A minibinder against a Morganellaceae transcriptional regulator

Target, a transcriptional regulator from Morganellaceae (possibly a single domain of it): MAKHINAHDFVSEYPFEKPLHRLIMYRVWAAGGSDGQGERIINNDAMAQFCCCSKQALYKETKVLERQGVLSVRKIASVTIDAKLKVEPVRAYTIVMGG

Starting design, a 94-residue minibinder: SRKAKRLMEIIKRVGRRLPDDALRRNVLQMGVALVHELAGAFRGKSSRDLRLQGPRQALRQFAKAQRAMPGDPEVQRDLREAVRLAREAIRELQ

The two are predicted to dock like this:
């Protein structure tokens, strides 16, 4: 891990436990700017669609990645509109390379 | 903020009329992100790069909604205003 100098190499080489973990991390990397470092806002449905998984699986495995110290997820507060127009929290993702 | 309240009413109205469930969820989610930006929720707390991402993603979802509802003048009028607010937010952040 000490030899990874950028997020692309980190995401490519880290020994993730599941293929889905690499897909999540790759999508976060691909959403970033030129340096691949900052927070990224990724629509929840778009993330699950890219990863070919349910949102439930996405949220579960994202938590695993956070516990491993390679991903940080910040939830930006949702607003309840009404029972028919439910809004999920916006998620901002950060790759953590030190972990 | 007046802009944030206006956008919230717009995304509620548009959300009620959008037939596609996934598009509705996406418009609401990214619309709410823009509402928070217009309300100042990220000022002094988030980088400029992060603050730009919400309005930019909202623009994409609003454009998709416009294409999905070409024959609905109320939705088109609402989405034109939503797009204007998103573009204004982007200009102010740049």
């Amino acid at each position: 891990m000490a030899k990874h100098i950028n997020a692309h190499d980190f995401v490519s080489e880290y020994p993730f436990e599941k293929p889905l973990h690499r897909l999540i991390m790759y999508r976060v990397w691909a959403a970033g700017g030129s340096d691949g470092q900052g927070e990224r806002i990724i629509n929840n449905d778009a993330m699950a669609q890219f990863c070919c998984c349910s949102k439930q699986a996405l949220y579960k495995e994202t938590k695993v990645l956070e516990r491993q110290g390679v991903l940080s997820v910040r939830k930006i507060a949702s607003v309840t509109i009404d029972a028919k127009l439910k809004v999920e929290p916006v998620r901002a993702y950060t790759i953590v390379m030190g972990g | 903020s007046r802009k944030a309240k206006r956008l919230m009413e717009i995304i509620k109205r548009v959300g009620r009329r959008l037939p596609d469930d996934a598009l509705r969820r996406n418009v609401l989610q990214m619309g709410v992100a823009l509402v928070h930006e217009l309300a100042g929720a990220f000022r002094g707390k988030s980088s400029r790069d992060l603050r730009l991402q919400g309005p930019r993603q909202a623009l994409r979802q609003f454009a998709k909604a416009q294409r999905a509802m070409p024959g609905d003048p109320e939705v088109q009028r609402d989405l034109r205003e939503a797009v204007r607010l998103a573009r204004e937010a982007i200009r102010e952040l740049q």

The site on the target was mostly loops and strands. One side was largely polar, running from E39 and R40 past I41 to N43 and D45. The other was largely hydrophobic, with I76, V79, I81, L85, V87 and V90, and included the charged R74 and D82. The binder's first helix lay against target I81 to L85, its second reached from target D45 across to A77, and its third followed target E39 to I41.

All structures and binding changes here were computed predictions, not measurements. Each variant was made from the incumbent, the best design up to that point, and compared with it.

Q53Y replaced a glutamine on the binder's third helix that hydrogen-bonded to the backbone of target E39 and I41 and rested against R40. The modelled interface deteriorated sharply, and the variant could not be placed on the target with confidence. A glutamine amide can both donate and accept hydrogen bonds along an exposed backbone, an arrangement that a bulky tyrosine probably could not reproduce.

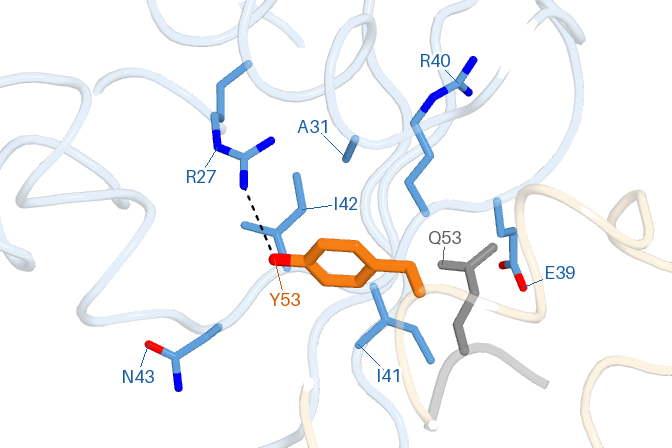
Q53Y near target E39, R40 and I41, with the old side chain in gray, the new one in orange and target residues in blue. These views use one predicted model apiece and draw its polar contacts as dashes; the description keeps to bonds found in a majority of the models.

K12M changed a first-helix lysine that lay against target I81. The predicted effect was strongly negative, and no reliable binding pose emerged. Methionine would ordinarily suit an isoleucine neighbor, so that contact did not explain the result. The lysine's charge may have mattered near the acidic target D82.

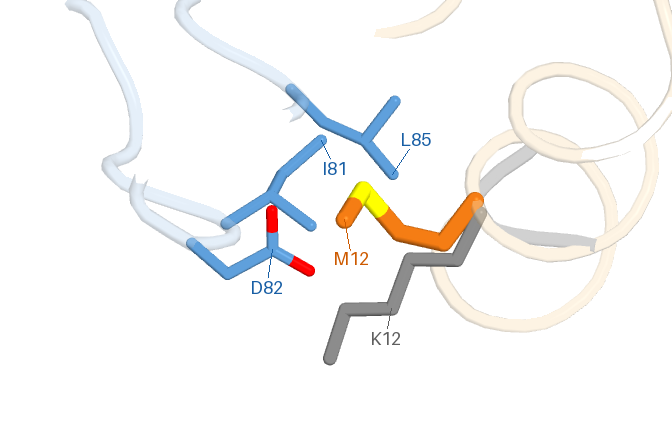
K12M laid onto the incumbent's pose, beside target I81, D82 and L85.

K12W/R25H altered the same lysine next to target I81, along with a second-helix arginine that formed a salt bridge with target D45 and sat near the like charge of target K55. The modelled interface became far worse, leaving the binder's position uncertain. Both edits removed a positive charge, a plausible cost beside target D82 and D45, but the share due to R25H could not be separated.

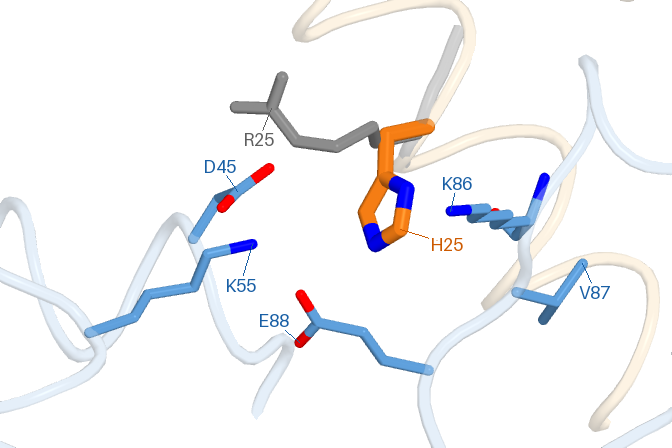
R25H laid onto the incumbent's pose, with target D45, K55 and E88.

H36T put a smaller, branched residue in place of a second-helix histidine that touched target A77. The predicted effect was neutral, and the starting design remained the incumbent. The threonine leaned on target I76 instead, apparently trading one modest contact for another.

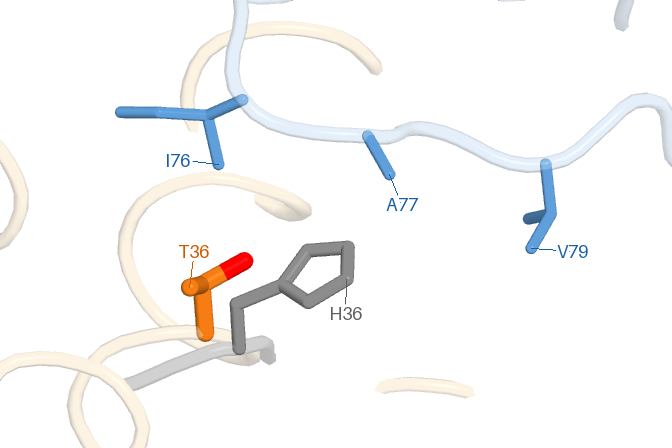
H36T beside target I76, A77 and V79.

M30F/Q53N changed a second-helix methionine that lay against target N43 and shortened the glutamine bonded to the backbone of target E39 and I41. A large deterioration of the modelled interface followed, with no dependable pose to inspect. Asparagine kept the amide but may have lacked the reach, and the rigid phenylalanine could also have been responsible.

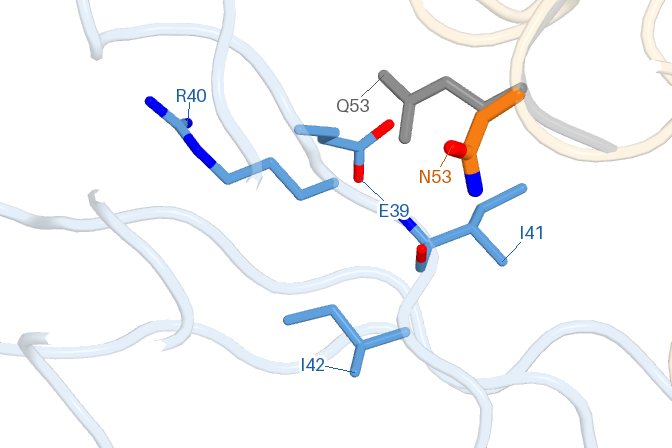
Q53N laid onto the incumbent's pose, alongside target E39, R40 and I41.

M30I edited only the methionine next to target N43. The predicted effect was negative, and the binder's placement was again unresolved. Isoleucine branches close to the backbone, so a flexible, unbranched chain may have fitted this spot better, a reading also consistent with the variant containing M30F.

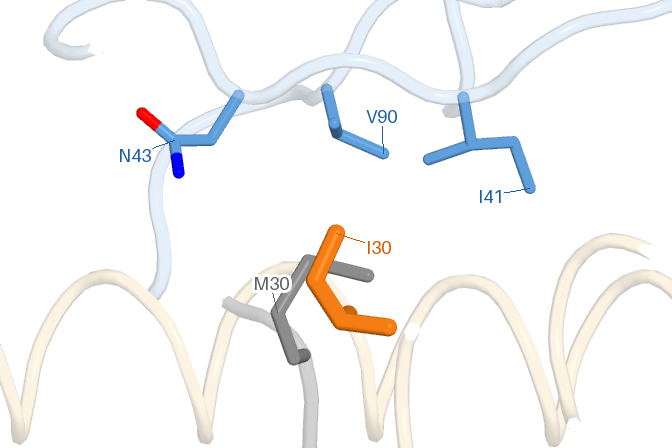
M30I among target I41, N43 and V90.

G15F added a large ring at a first-helix glycine that only grazed target L85. The modelled interface deteriorated, and no trustworthy pose was found. Although a nearby leucine could in principle offer hydrophobic contact, there may have been too little room for a ring between the helix and the target loop.

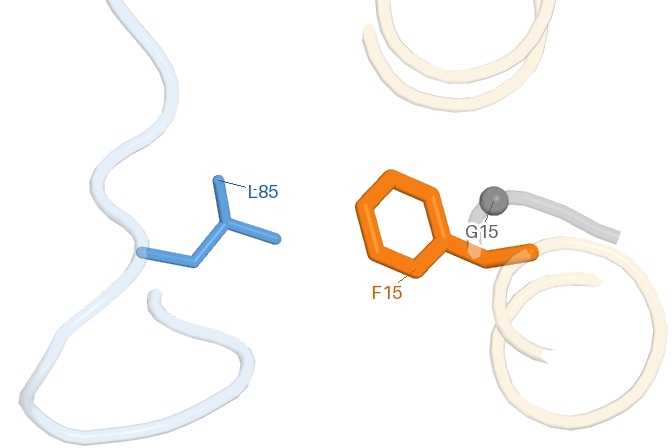
G15F next to target L85.

P55A replaced a proline in the binder's third helix that had no consistent contact with the target. The modelled interface improved, and this variant became the incumbent. The alanine made no consistent contact either, but the interface shifted elsewhere. Binder D49 gained a salt bridge with target R40, binder M30 met target V90, and binder Q29 settled against target P89 while giving up hydrogen bonds to target N43 and the N44 backbone. Proline disrupts a helix's hydrogen bonding, so its removal probably let the third helix present its side chains more favorably.

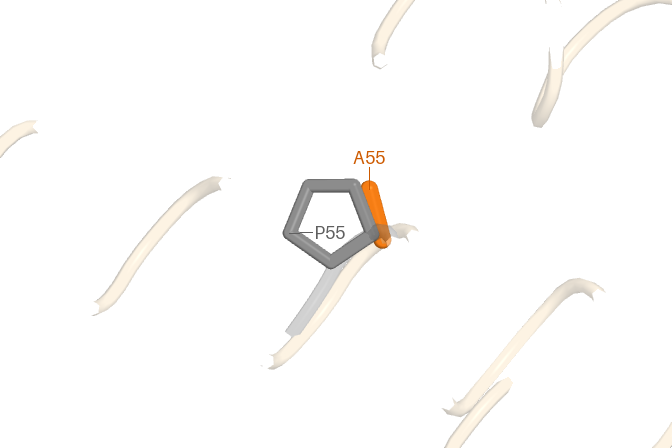
P55A on the binder, with no target residue near enough to be drawn.

K45R/Q57E changed a binder loop lysine that brushed target R74 and a third-helix glutamine that lay against target I41 and hydrogen-bonded to its backbone. Together they had a negative predicted effect. The arginine still only brushed R74, while the glutamate lost I41 and scarcely reached target N43. Binder Q29 regained its bond to N43, but binder D49 lost its salt bridge and binder Q53 its bond to target E39. Q57E was the likelier cause, since a charged carboxylate cannot donate a hydrogen bond as an amide can, though it was not tested alone.

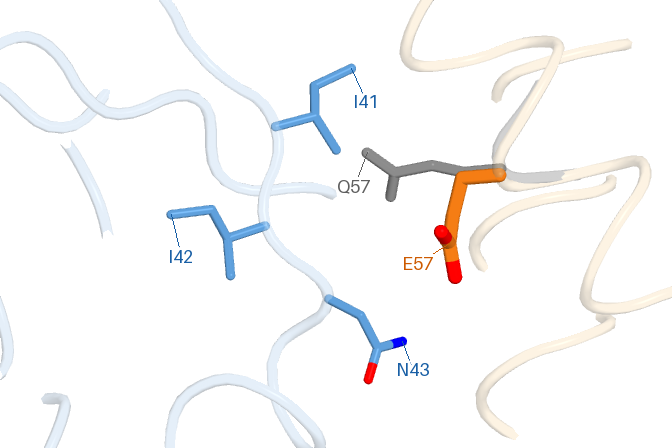
Q57E beside target I41, I42 and N43.

Q53M substituted a nonpolar chain of similar length for the glutamine that held the backbone of target E39 and I41. The modelled interface deteriorated severely. The methionine lay against target A31 instead, binder D49 lost its salt bridge with target R40, and binder Q57 lost its bond to I41. Length alone was evidently insufficient, and the amide probably helped keep the third helix in register.

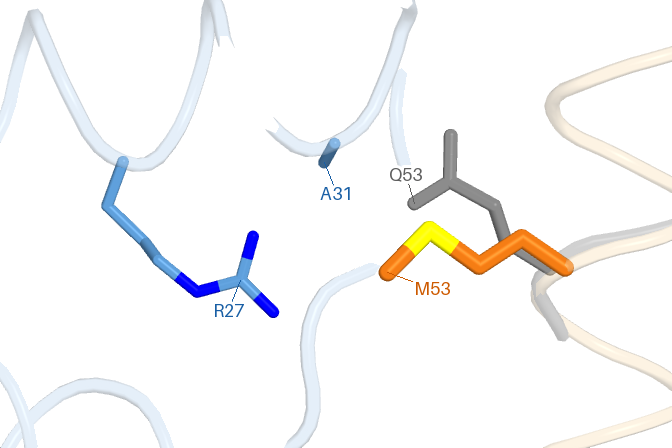
Q53M with the earlier binder laid onto the new pose, near target R27 and A31.

S46L replaced a serine, in the loop between the binder's second and third helices, that hydrogen-bonded to target R74. The predicted effect was positive, and S46L joined P55A in the incumbent. The leucine rested on target I76, while the backbone of binder K45 picked up a hydrogen bond to R74. The loop thus seemed to gain hydrophobic contact without giving up its polar link to the arginine.

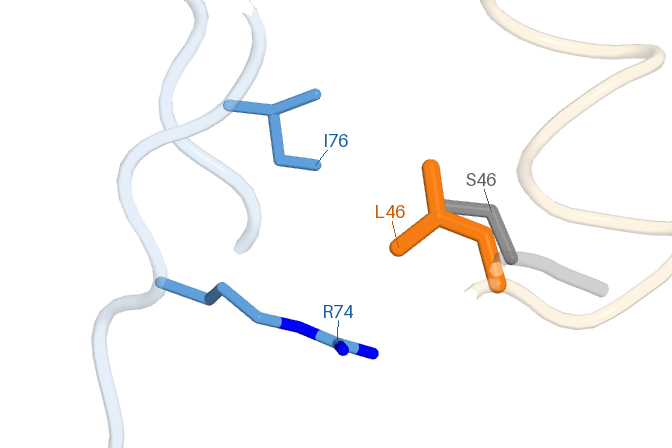
S46L with target R74 and I76.

Q29N/G54Y shortened a second-helix glutamine that bonded to the backbone of target P89 and touched P89 and V90, and enlarged a third-helix glycine at the fringe of target I41. The result was a far poorer modelled interface, with no well-defined pose. The asparagine may have fallen short of the backbone, the tyrosine may have crowded I41, or both.

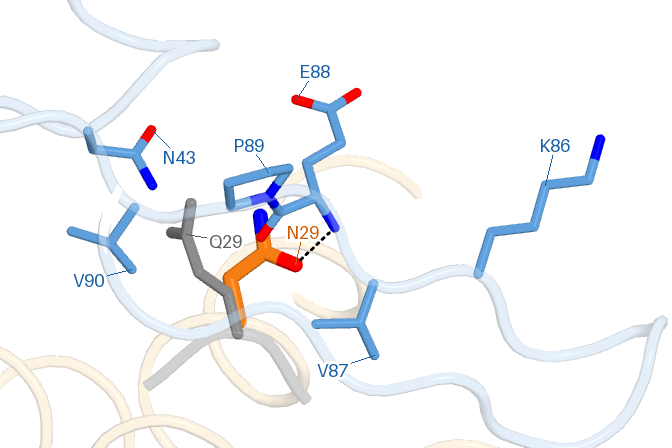
Q29N near target N43, P89 and V90.

Q53D placed a short acidic residue where glutamine bonded to the backbone of target E39 and I41 and touched R40. The modelled interface deteriorated. The aspartate kept the R40 contact and a bond to I41, but not the bond to E39. The links from binder K45 to target R74 and from binder D49 to R40 also disappeared, although binder Q29 regained its bond to target N43. Aspartate could accept a hydrogen bond but not donate one, so it probably did only part of the glutamine's job.

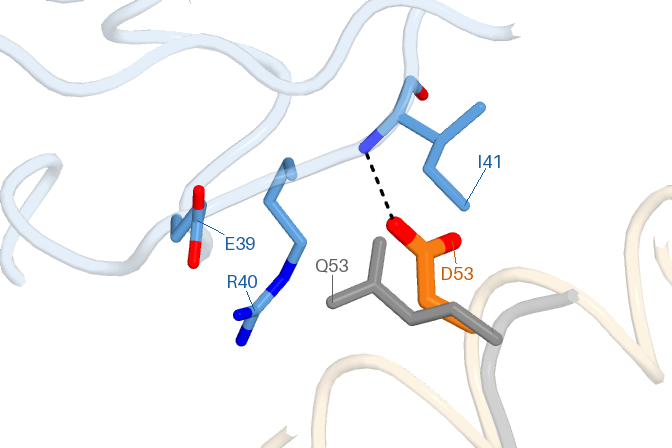
Q53D against target E39, R40 and I41.

I11V/G54I trimmed a first-helix isoleucine with no lasting target contact and gave a side chain to the glycine that skimmed target I41. The modelled interface improved, and both edits passed into the incumbent. The new isoleucine sat against I41, the valine stayed clear of the target, and the backbone bond from binder K45 to target R74 was lost. Filling the space beside I41 was the likely benefit, although neither edit was tried separately.

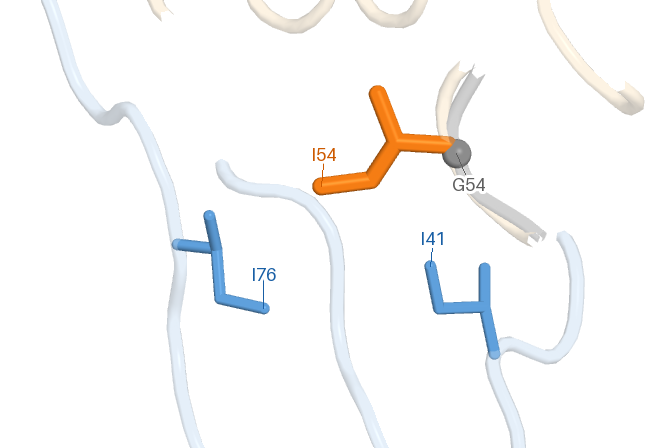
G54I beside target I41 and I76.

L28A/L50F changed two binder leucines, one on the second helix against target L85 and one on the third nestled among target E39, I41, I76 and A92. The predicted effect was large and negative. Both new residues kept those partners, and binder Q29 gained a bond to the backbone of target E88. However, binder Q29, V32 and H36 lost their packing against target P89, V79 and A77, respectively. Less bulk at one point, more at another, or the combination may have tilted the second helix.

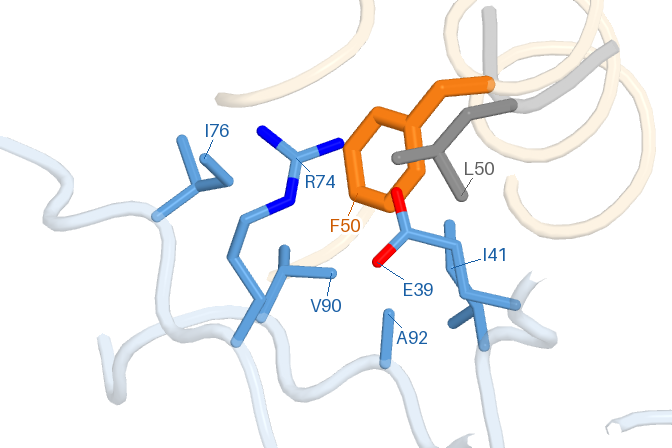
L50F among target E39, I41, I76 and A92.

L28M exchanged the leucine on target L85 for a longer, more flexible hydrophobic residue. The modelled interface was essentially unchanged in quality, and the edit was not kept. Methionine touched target V87 as well as L85, but the added contact may have been offset by the cost of ordering a flexible chain.

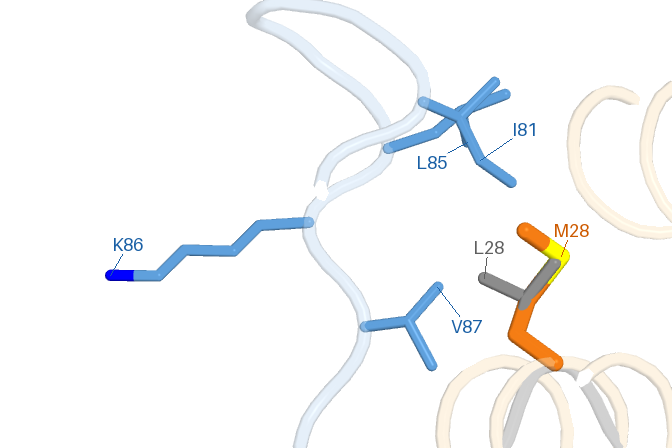
L28M near target I81, L85 and V87.

A22P/N26H edited two second-helix residues, an alanine in marginal contact with target D45 and an asparagine hydrogen-bonded to target N43. There was no appreciable predicted effect, so the incumbent stood. The histidine bonded to both N43 and D45, while the proline had no regular target contact. An extra polar bond may have brought little in competition with water, or the two edits may have cancelled.

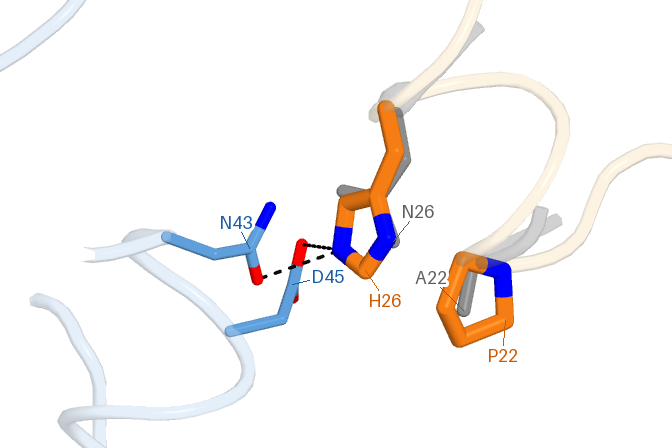
N26H and A22P with target N43 and D45.

R16L/I54Y replaced a first-helix arginine that formed a salt bridge with target D82 and lay on L85, together with the isoleucine against target I41. The modelled interface deteriorated greatly. The leucine retained L85 but could not form the salt bridge. The tyrosine reached target I41, I76 and V90, while binder L50 lost its contact with I76. The missing charge pair and crowding by the ring were both plausible causes, and the latter would also fit the earlier variant containing G54Y.

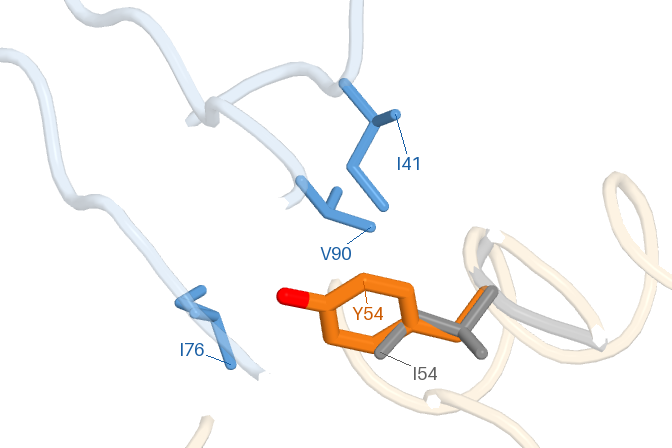
I54Y among target I41, I76 and V90.

H36A cut the histidine on target A77 back to a methyl group. The modelled interface held about level, and the incumbent was retained. The alanine made no sustained target contact, which suggested, as H36T had, that this position contributed little.

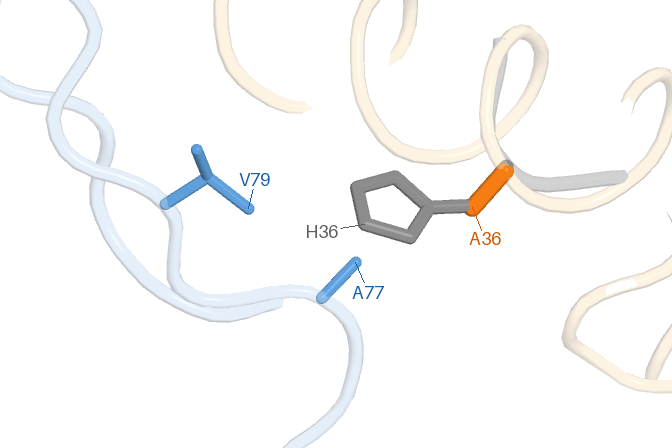
H36A beside target A77 and V79.

The best design overall carried I11V/S46L/G54I/P55A. Its interface was predicted with confidence and was far better than that modelled for the starting design.

Final design: SRKAKRLMEIVKRVGRRLPDDALRRNVLQMGVALVHELAGAFRGKLSRDLRLQIARQALRQFAKAQRAMPGDPEVQRDLREAVRLAREAIRELQ

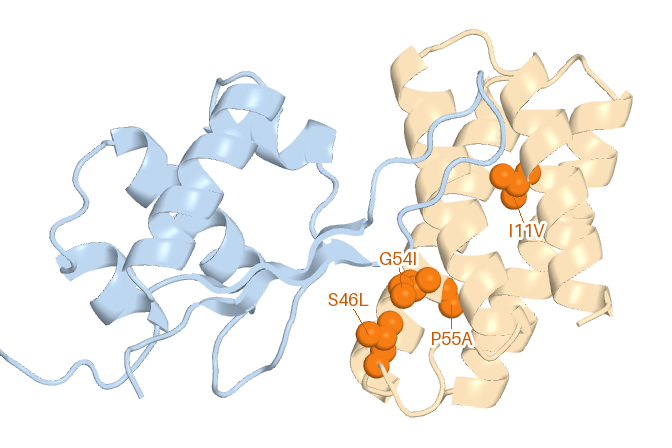
The whole final complex, with the target in pale blue, the binder in pale orange and the side chains that differ from the start as orange spheres.

Against this target, the predictions favored a third helix with glutamines at binder positions 53 and 57, bonded to the backbone of target E39 and I41. The evidence was firmest for Q53, where aromatic, nonpolar and acidic replacements were each unfavorable alone. Around these bonds, the predictions favored aliphatic side chains at binder positions 46, 50 and 54 to cover target I41 and I76, and alanine over proline at 55, a change accompanied by a salt bridge from binder D49 to target R40.

On the other helices, the predictions favored keeping binder K12 by target I81, the small G15 by target L85 and the flexible M30 by target V90. The best design also retained binder Q29 on the backbone of target P89, and salt bridges from binder R16 and R25 to target D82 and D45, though these three binder residues were edited only in pairs. Binder position 28 accepted leucine or methionine, and position 36 tolerated smaller residues. The changes to avoid were loss of the backbone-binding glutamines, removal of those positive charges, and large aromatic side chains in the interface: every variant that introduced phenylalanine, tyrosine or tryptophan had a negative predicted effect, although most also carried a second edit.